Side-chain swaps in a minibinder against an SGNH hydrolase-type esterase domain-containing protein

Target sequence: RGSKHHSSVPIKTLNRFSPLSEAPTEKPDESALVISDSIVQNVKIETPATIVQCLPGARAPDILANLKVLANAKRKYSKIVIHASANDVRLRQSEITKNNIKEVCELASMMSDTVICSGPLPAYRGDEIHSRLSSLNGWMSKWCPQNNIGFIDNWTSFWGRPDLLKRDGLHPSWGGAALLSRNMAHSLRVCT

Starting binder, 63 residues: MSEEIIDAIFEVMEKYGRRFSRIDRRMDENGAPEEVIEELEAAMDSFMESAFNLIEIIEEADQ

Computed backbone of the complex, before any changes:
């Protein structure tokens, strides 16, 4: 329920996805989950049925905390997609970031048979941030397959196309949201 | 069959989304009235929502 999109309003602002299902054990494996910071705010995936949980400002520890709440509510998902973002590389703590992502994937694996990492987008926020995102993408592209974690390569499809990002050089534009939605939907259909 | 059509719709969304983002930027850089910029953005948001809804309809019909 926490996904953001441009439909007509009932109630859009309650910050985090909070209306927990009244009967969470009722549908353990039907929905996929996408969980990320604001990069996914305009992502929409209809098939398979997908909950997009957008946590503005989140880093991997924040995603972990949210997954713990869902796990304590006994939520299970057909597949879980975790998106790494620029927020995770803003601090110069690459080994801590890698360990945090591993911890998120470990918990997600207890809540789903299929866990996928969505790789970072190239940002146009300066060479240092770009280099850190490139390094993170490189690590994830190798670590994920070696550990039975799916990997979505967003780097190649977004590379060299700054108009797929908004003027902040960070968040997807209209075209970027379409491409990210397509990349995630494709992975959700083909990963087992 | 519907996967190819859905991919084509995504390609249209991506292509025209990029074009309208460039138009939006150029209008802002040239000092276009904020109301005109907002109207473009609302139209584009509506187009994106309609395209996602079309994808959903195609996927459901394939069920």
């Amino acid at each position: 329920r926490g996904s953001k999109h441009h439909s007509s309003v009932p109630i859009k602002t309650l910050n985090r996805f909070s209306p927990l299902s009244e009967a969470p054990t009722e549908k353990p494996d039907e929905s996929a989950l996408v969980i990320s910071d604001s990069i996914v705010q305009n992502v929409k995936i209809e098939t398979p049925a997908t909950i997009v949980q957008c946590l503005p400002g989140a880093r991997a520890p924040d995603i972990l905390a949210n997954l713990k709440v869902l796990a304590n509510a006994k939520r299970k998902y057909s597949k879980i997609v975790i998106h790494a973002s620029a927020n995770d590389v803003r601090l110069r703590q690459s080994e801590i970031t890698k360990n945090n992502i591993k911890e998120v994937c470990e918990l997600a694996s207890m809540m789903s048979d299929t866990v996928i990492c969505s790789g970072p987008l190239p940002a146009y926020r300066g060479d240092e941030i770009h280099s850190r995102l490139s390094s993170l993408n490189g690590w994830m592209s190798k670590w994920c397959p070696q550990n039975n974690i799916g990997f979505i390569d967003n780097w190649t499809s977004f590379w060299g196309r700054p108009d797929l990002l908004k003027r902040d050089g960070l968040h997807p534009s209209w075209g970027g949201a379409a491409l990210l939605s397509r990349n995630m939907a494709h992975s959700l259909r083909v990963c087992t | 069959m519907s996967e190819e059509i859905i991919d084509a719709i995504f390609e249209v969304m991506e292509k025209y989304g990029r074009r309208f983002s460039r138009i939006d930027r150029r209008m802002d850089e040239n000092g276009a009235p904020e109301e005109v910029i907002e109207e473009l953005e609302a139209a584009m948001d509506s187009f994106m929502e309609s395209a996602f809804n079309l994808i959903e309809i195609i996927e459901e019909a394939d069920q």

The binder's two helices lay across a site made of target helices and loops. Target W174 sat among binder F20, D24, E41, M44, D45 and M48. Binder helix 1 also met target R161, D163, R167 and the helical stretch from A178 to R182, while helix 2 extended to target K44, E46 and T47. All structures and outcomes here were computed, and no affinity was measured. Each step was made on, and compared with, the best design so far, called the baseline.

Step 1. The swaps were E to D at position 3, E to T at position 29 and E to R at position 49. These glutamates had only grazed target R189, R167 and K44, respectively. On this prediction, the swaps would make binding much weaker. The binder shifted: D3 had no steady contact, T29 hydrogen-bonded to target R167, and R49 lay near target K44. Repulsion between that last pair may have contributed, although no swap was tested alone.

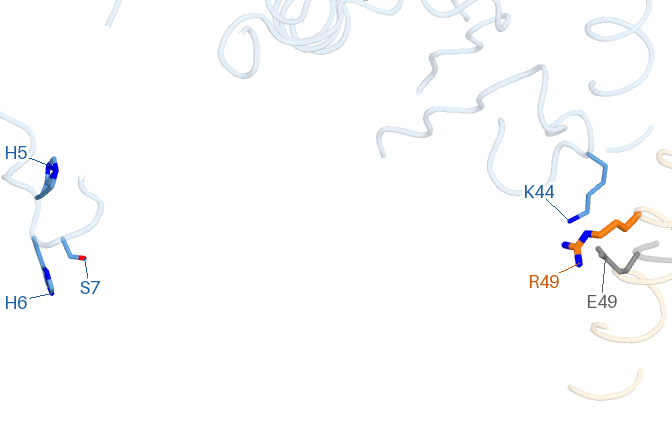
E to R at position 49 near target K44, H5, H6 and S7, with the old side chain gray, the new one orange and target residues blue. These views use one predicted model apiece and draw its polar contacts as dashes; only those that persist from model to model count as bonds in the text.

Step 2. The swap was F to Q at position 52, where the ring had rested against target K44 and S181. Predicted affinity fell sharply, and the binder could not be placed with confidence. A polar amide probably could not replace the broad nonpolar face that phenylalanine offered the lysine's carbon chain.

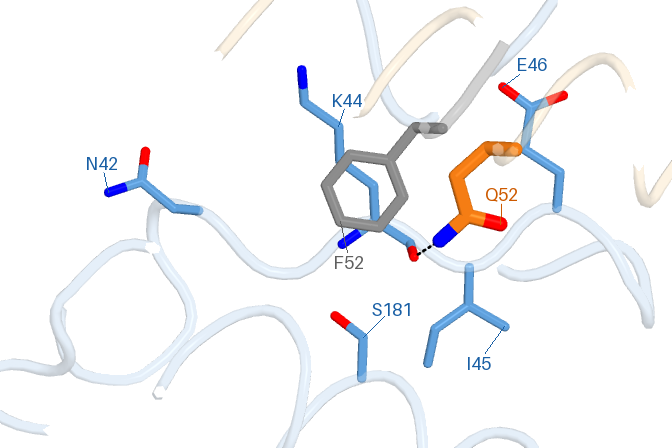
F to Q at position 52, with target K44, S181 and neighbors.

Step 3. R to Y at position 22 replaced an arginine that had formed a salt bridge with target D163. Scoring suggested far poorer binding, with no reliable pose. Tyrosine has no positive charge to offer the aspartate, so the lost ion pair was the likely cause.

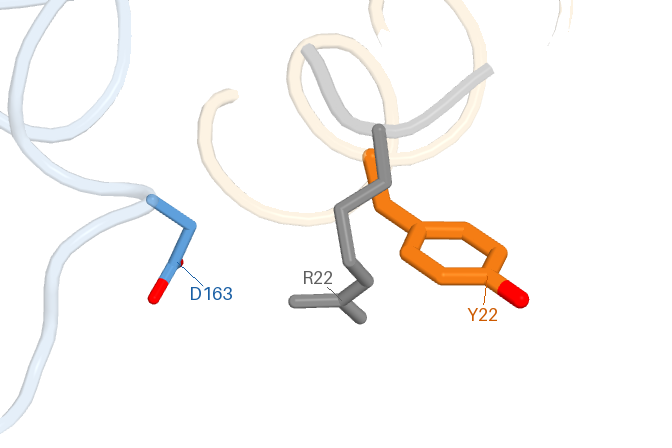
R to Y at position 22, with target D163.

Step 4. M to L at position 44 altered a side chain that had lain against target W174. As a result, much predicted affinity was lost, and the binder's placement became uncertain. Both residues are hydrophobic, so shape may have mattered: branched leucine might crowd a space to which flexible methionine could adapt.

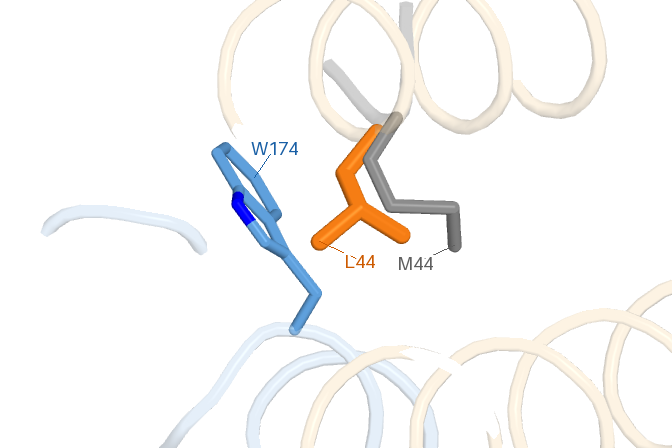
M to L at position 44, with target W174.

Step 5. The swaps were F to Y at position 10, R to Y at position 18 and E to A at position 41. F10 had packed against target S181 and R182, and E41 against W174. R18 had touched target R161 and L164 and paired with D163. Carrying these swaps, the binder formed a modelled interaction far weaker than the baseline's, and no dependable pose emerged. The added hydroxyl, the lost charge pair or the reduced packing could each have been responsible.

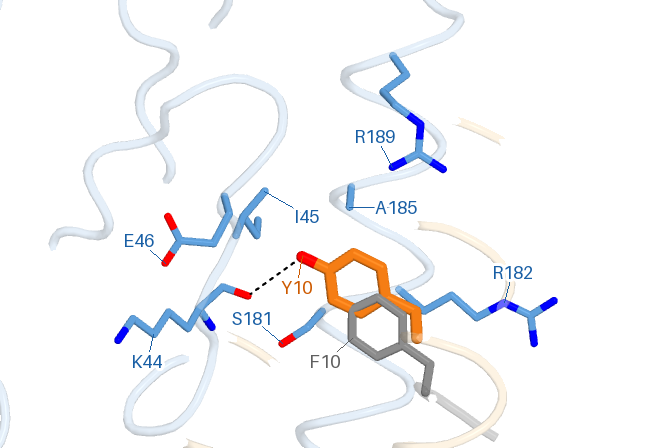
F to Y at position 10, with target S181, R182 and nearby residues.

Step 6. F to L at position 52 put an aliphatic side chain in place of the ring that touched target K44 and S181. On this prediction, binding would be much weaker, and the pose was unresolved. Together with step 2, this suggested that the position needed the ring's size or flatness as well as its hydrophobicity.

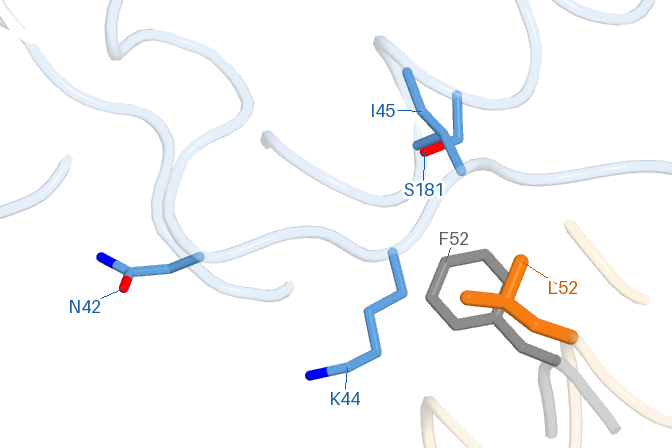
F to L at position 52, with target N42, K44, I45 and S181.

Step 7. The swaps were D to E at position 7, R to K at position 25 and D to A at position 45. D7 had brushed target R182, R25 had lain against the like-charged R167, and D45 had hydrogen-bonded to W174. Computed affinity dropped steeply, leaving no trustworthy pose. Alanine cannot accept a side-chain hydrogen bond from tryptophan, which was a plausible cause, though not an isolated one.

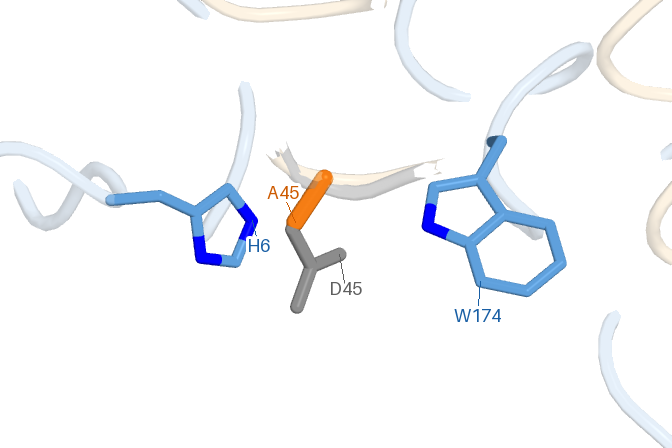
D to A at position 45, with target H6 and W174 and the variant laid onto the earlier design's pose.

Step 8. S to Q at position 21 lengthened a side chain that had only just reached target D163, S173 and W174. Scoring suggested far better binding, and the variant became the baseline. Q21 packed against those same residues, probably filling space that serine had left open while remaining polar enough for its surroundings. Binder E14 also left target A178 and traded its salt bridge with R182 for one with R161.

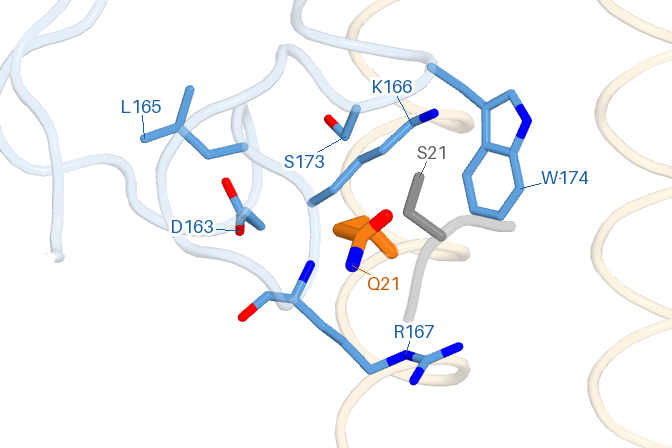
S to Q at position 21, with target D163, S173, W174 and neighbors.

Step 9. D to E at position 7 was made alone. In the new baseline, D7 had packed against target R182 and formed a salt bridge with it. Predicted affinity was neither appreciably gained nor lost, and the swap was not kept. E7 preserved the bridge, while binder E14 returned from target R161 to R182 and binder E11 lost its pairing there. The acids appeared simply to trade places around the arginine.

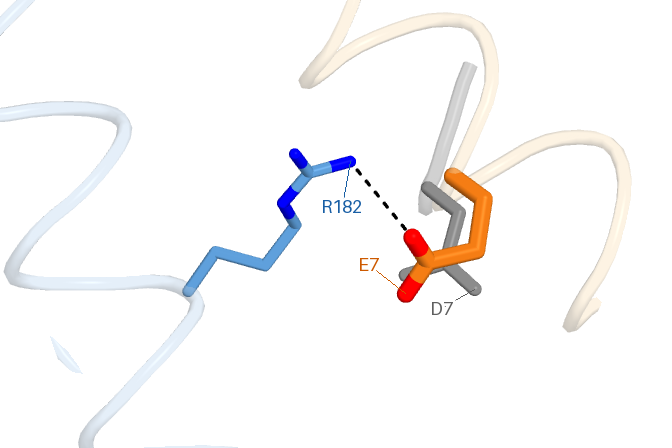
D to E at position 7, with target R182.

Step 10. The swap was M to Q at position 13, where methionine had covered target A178. Carrying it, the binder had a far weaker predicted interaction than the baseline and no well-defined placement. The two side chains are similar in length, so the likely problem was a polar amide facing the alanine's methyl group.

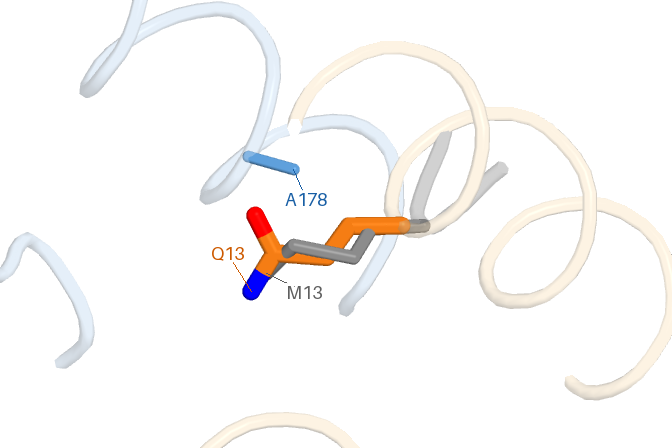
M to Q at position 13, with target A178.

Step 11. The swaps were D to T at position 7, D to Y at position 45 and E to S at position 56. D7 had paired with target R182, D45 had hydrogen-bonded to W174, and E56 had sat against the like-charged E46. On this prediction, binding would be much weaker, and the complex could not be modelled confidently. Any relief of repulsion at position 56 was apparently outweighed. As in step 7, D45 had been replaced, but again in company.

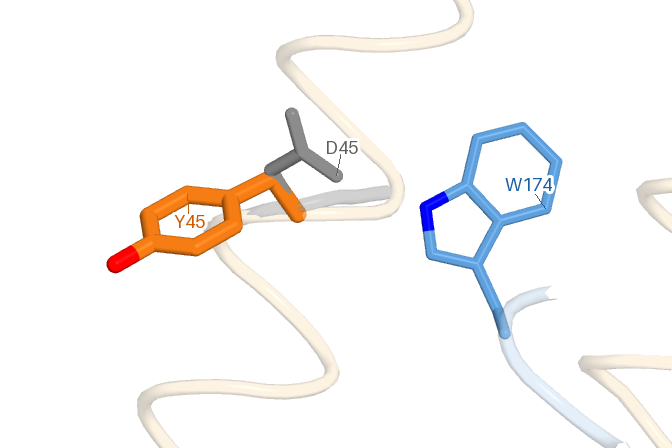
D to Y at position 45, with target W174 and the variant laid onto the earlier design's pose.

Step 12. E to I at position 14 replaced a glutamate that had bridged to target R161 while lying against L164 and L179. Predicted affinity rose, and this design became the baseline. I14 packed against target A178 and L179, a nonpolar patch that probably suited a hydrocarbon better than a carboxylate. The gain came despite the loss of the R161 bridge and of that between binder D7 and target R182.

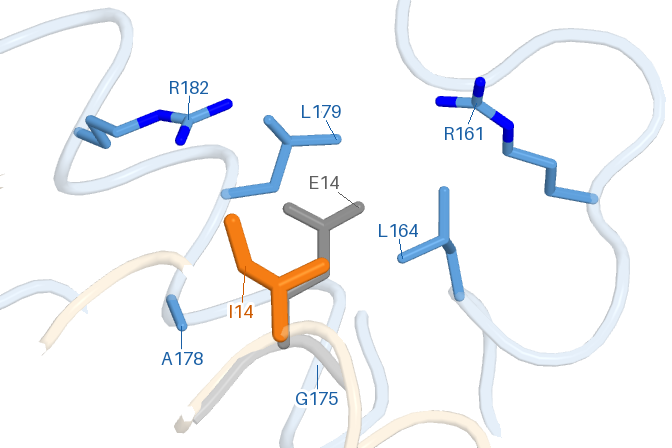
E to I at position 14, with target R161, L164, A178, L179 and neighbors.

Step 13. The swaps were R to F at position 22, E to Y at position 41 and M to G at position 48. R22 had paired with target D163, and E41 and M48 had both touched W174. Scoring suggested far poorer binding. The binder adopted a different pose, in which F22 had no lasting contact and G48 merely grazed target P56. Y41 hydrogen-bonded to target N42 and packed against K166 and H171, but this presumably could not compensate for the contacts given up at D163 and W174.

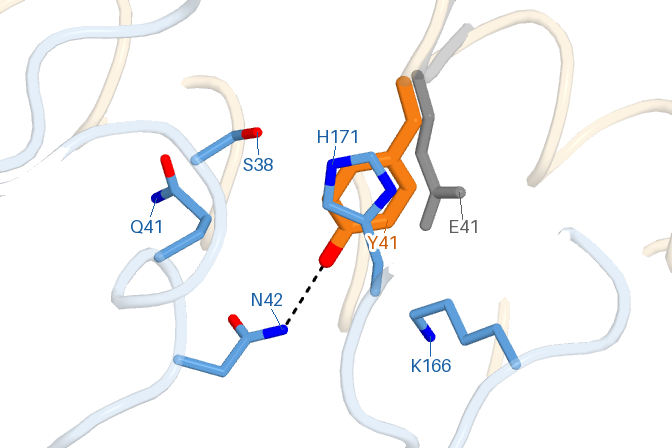
E to Y at position 41, with target N42, K166, H171 and neighbors, and the old binder laid onto the new pose.

Step 14. The swaps were R to M at position 22, F to M at position 52 and E to K at position 59. R22 had paired with target D163, F52 had rested on K44 and S181, and E59 had hydrogen-bonded to T47. As a result of these swaps, a large share of predicted affinity was lost. M22 scarcely reached D163, M52 retained only K44, and K59 had no steady partner. Binder Q21 also lost its packing on D163. The result agreed with steps 2, 3 and 6, but could not establish the separate importance of E59.

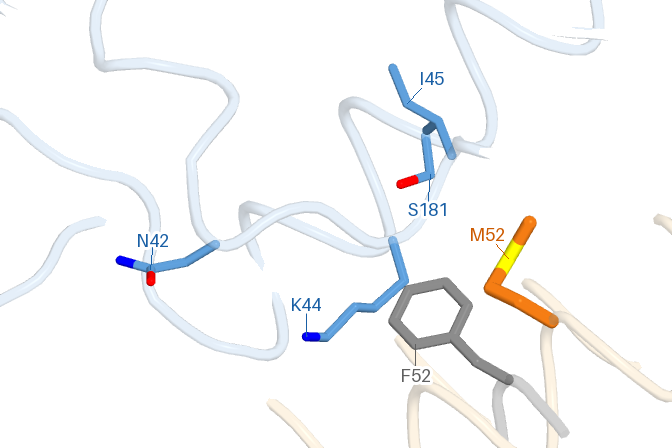
F to M at position 52, with target N42, K44, I45 and S181.

Step 15. The swaps were D to E at position 7, I to F at position 37 and M to G at position 44. In this baseline D7 had only grazed target R182, I37 had made no steady contact, and M44 had packed against W174. Carrying these swaps, the binder formed a stronger modelled interaction than the baseline, and all were kept. E7 restored the salt bridge to R182, while F37 and G44 only brushed target R167 and W174, respectively. Binder Q21 gained packing on target K166, D24 packed against R167, and R25 hydrogen-bonded to the P162 backbone. Glycine may have allowed closer seating where leucine had crowded, but no swap could be credited alone, and E7 had been neutral in step 9.

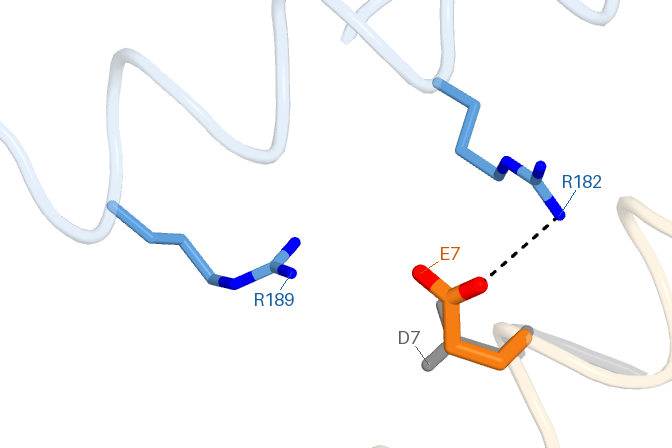
D to E at position 7, with target R182 and R189.

The design from step 15 was the best overall, carrying E7, I14, Q21, F37 and G44. It was predicted to bind far better than the starting binder, with a confidently modelled interface.

Final binder: MSEEIIEAIFEVMIKYGRRFQRIDRRMDENGAPEEVFEELEAAGDSFMESAFNLIEIIEEADQ

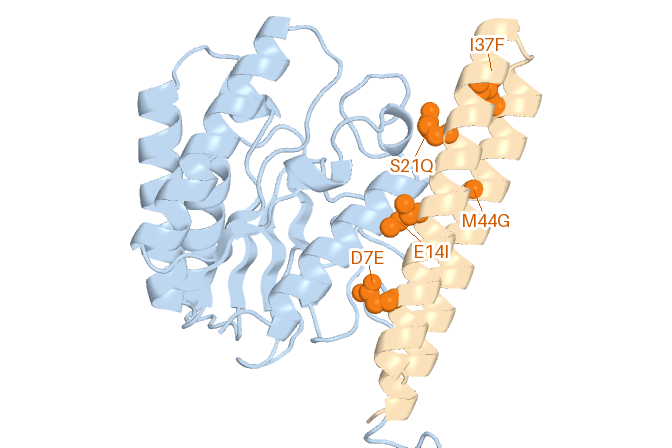
The final complex, with the target pale blue, the binder pale orange and side chains that differ from the start as orange spheres.

The predictions favored hydrophobic binder residues M13 and I14 over the target's A178 and L179 patch, an aromatic F52 against target K44 and S181, a positive R22 opposite target D163, and a long polar Q21 beside target D163 and S173. Each of these preferences was supported by a single swap.

Other positions carried the final interface but were changed only in combination or never. Binder F20, L40 and M48 packed around target W174, with D45 accepting a hydrogen bond from it. Binder F10 lay against target S181 and R182, R18 paired with D163, R25 bonded to the P162 and L165 backbone, and E59 bonded to T47. Acidic binder residues met target arginines, E7 at R182 and D24 and D28 at R167.

The predictions disfavored polar side chains over the nonpolar patch, loss of the ring at position 52, loss of the charge at position 22, and leucine at position 44, where glycine was accepted alongside other swaps. More tentatively, they argued against replacing D45 or placing a positive charge beside target K44.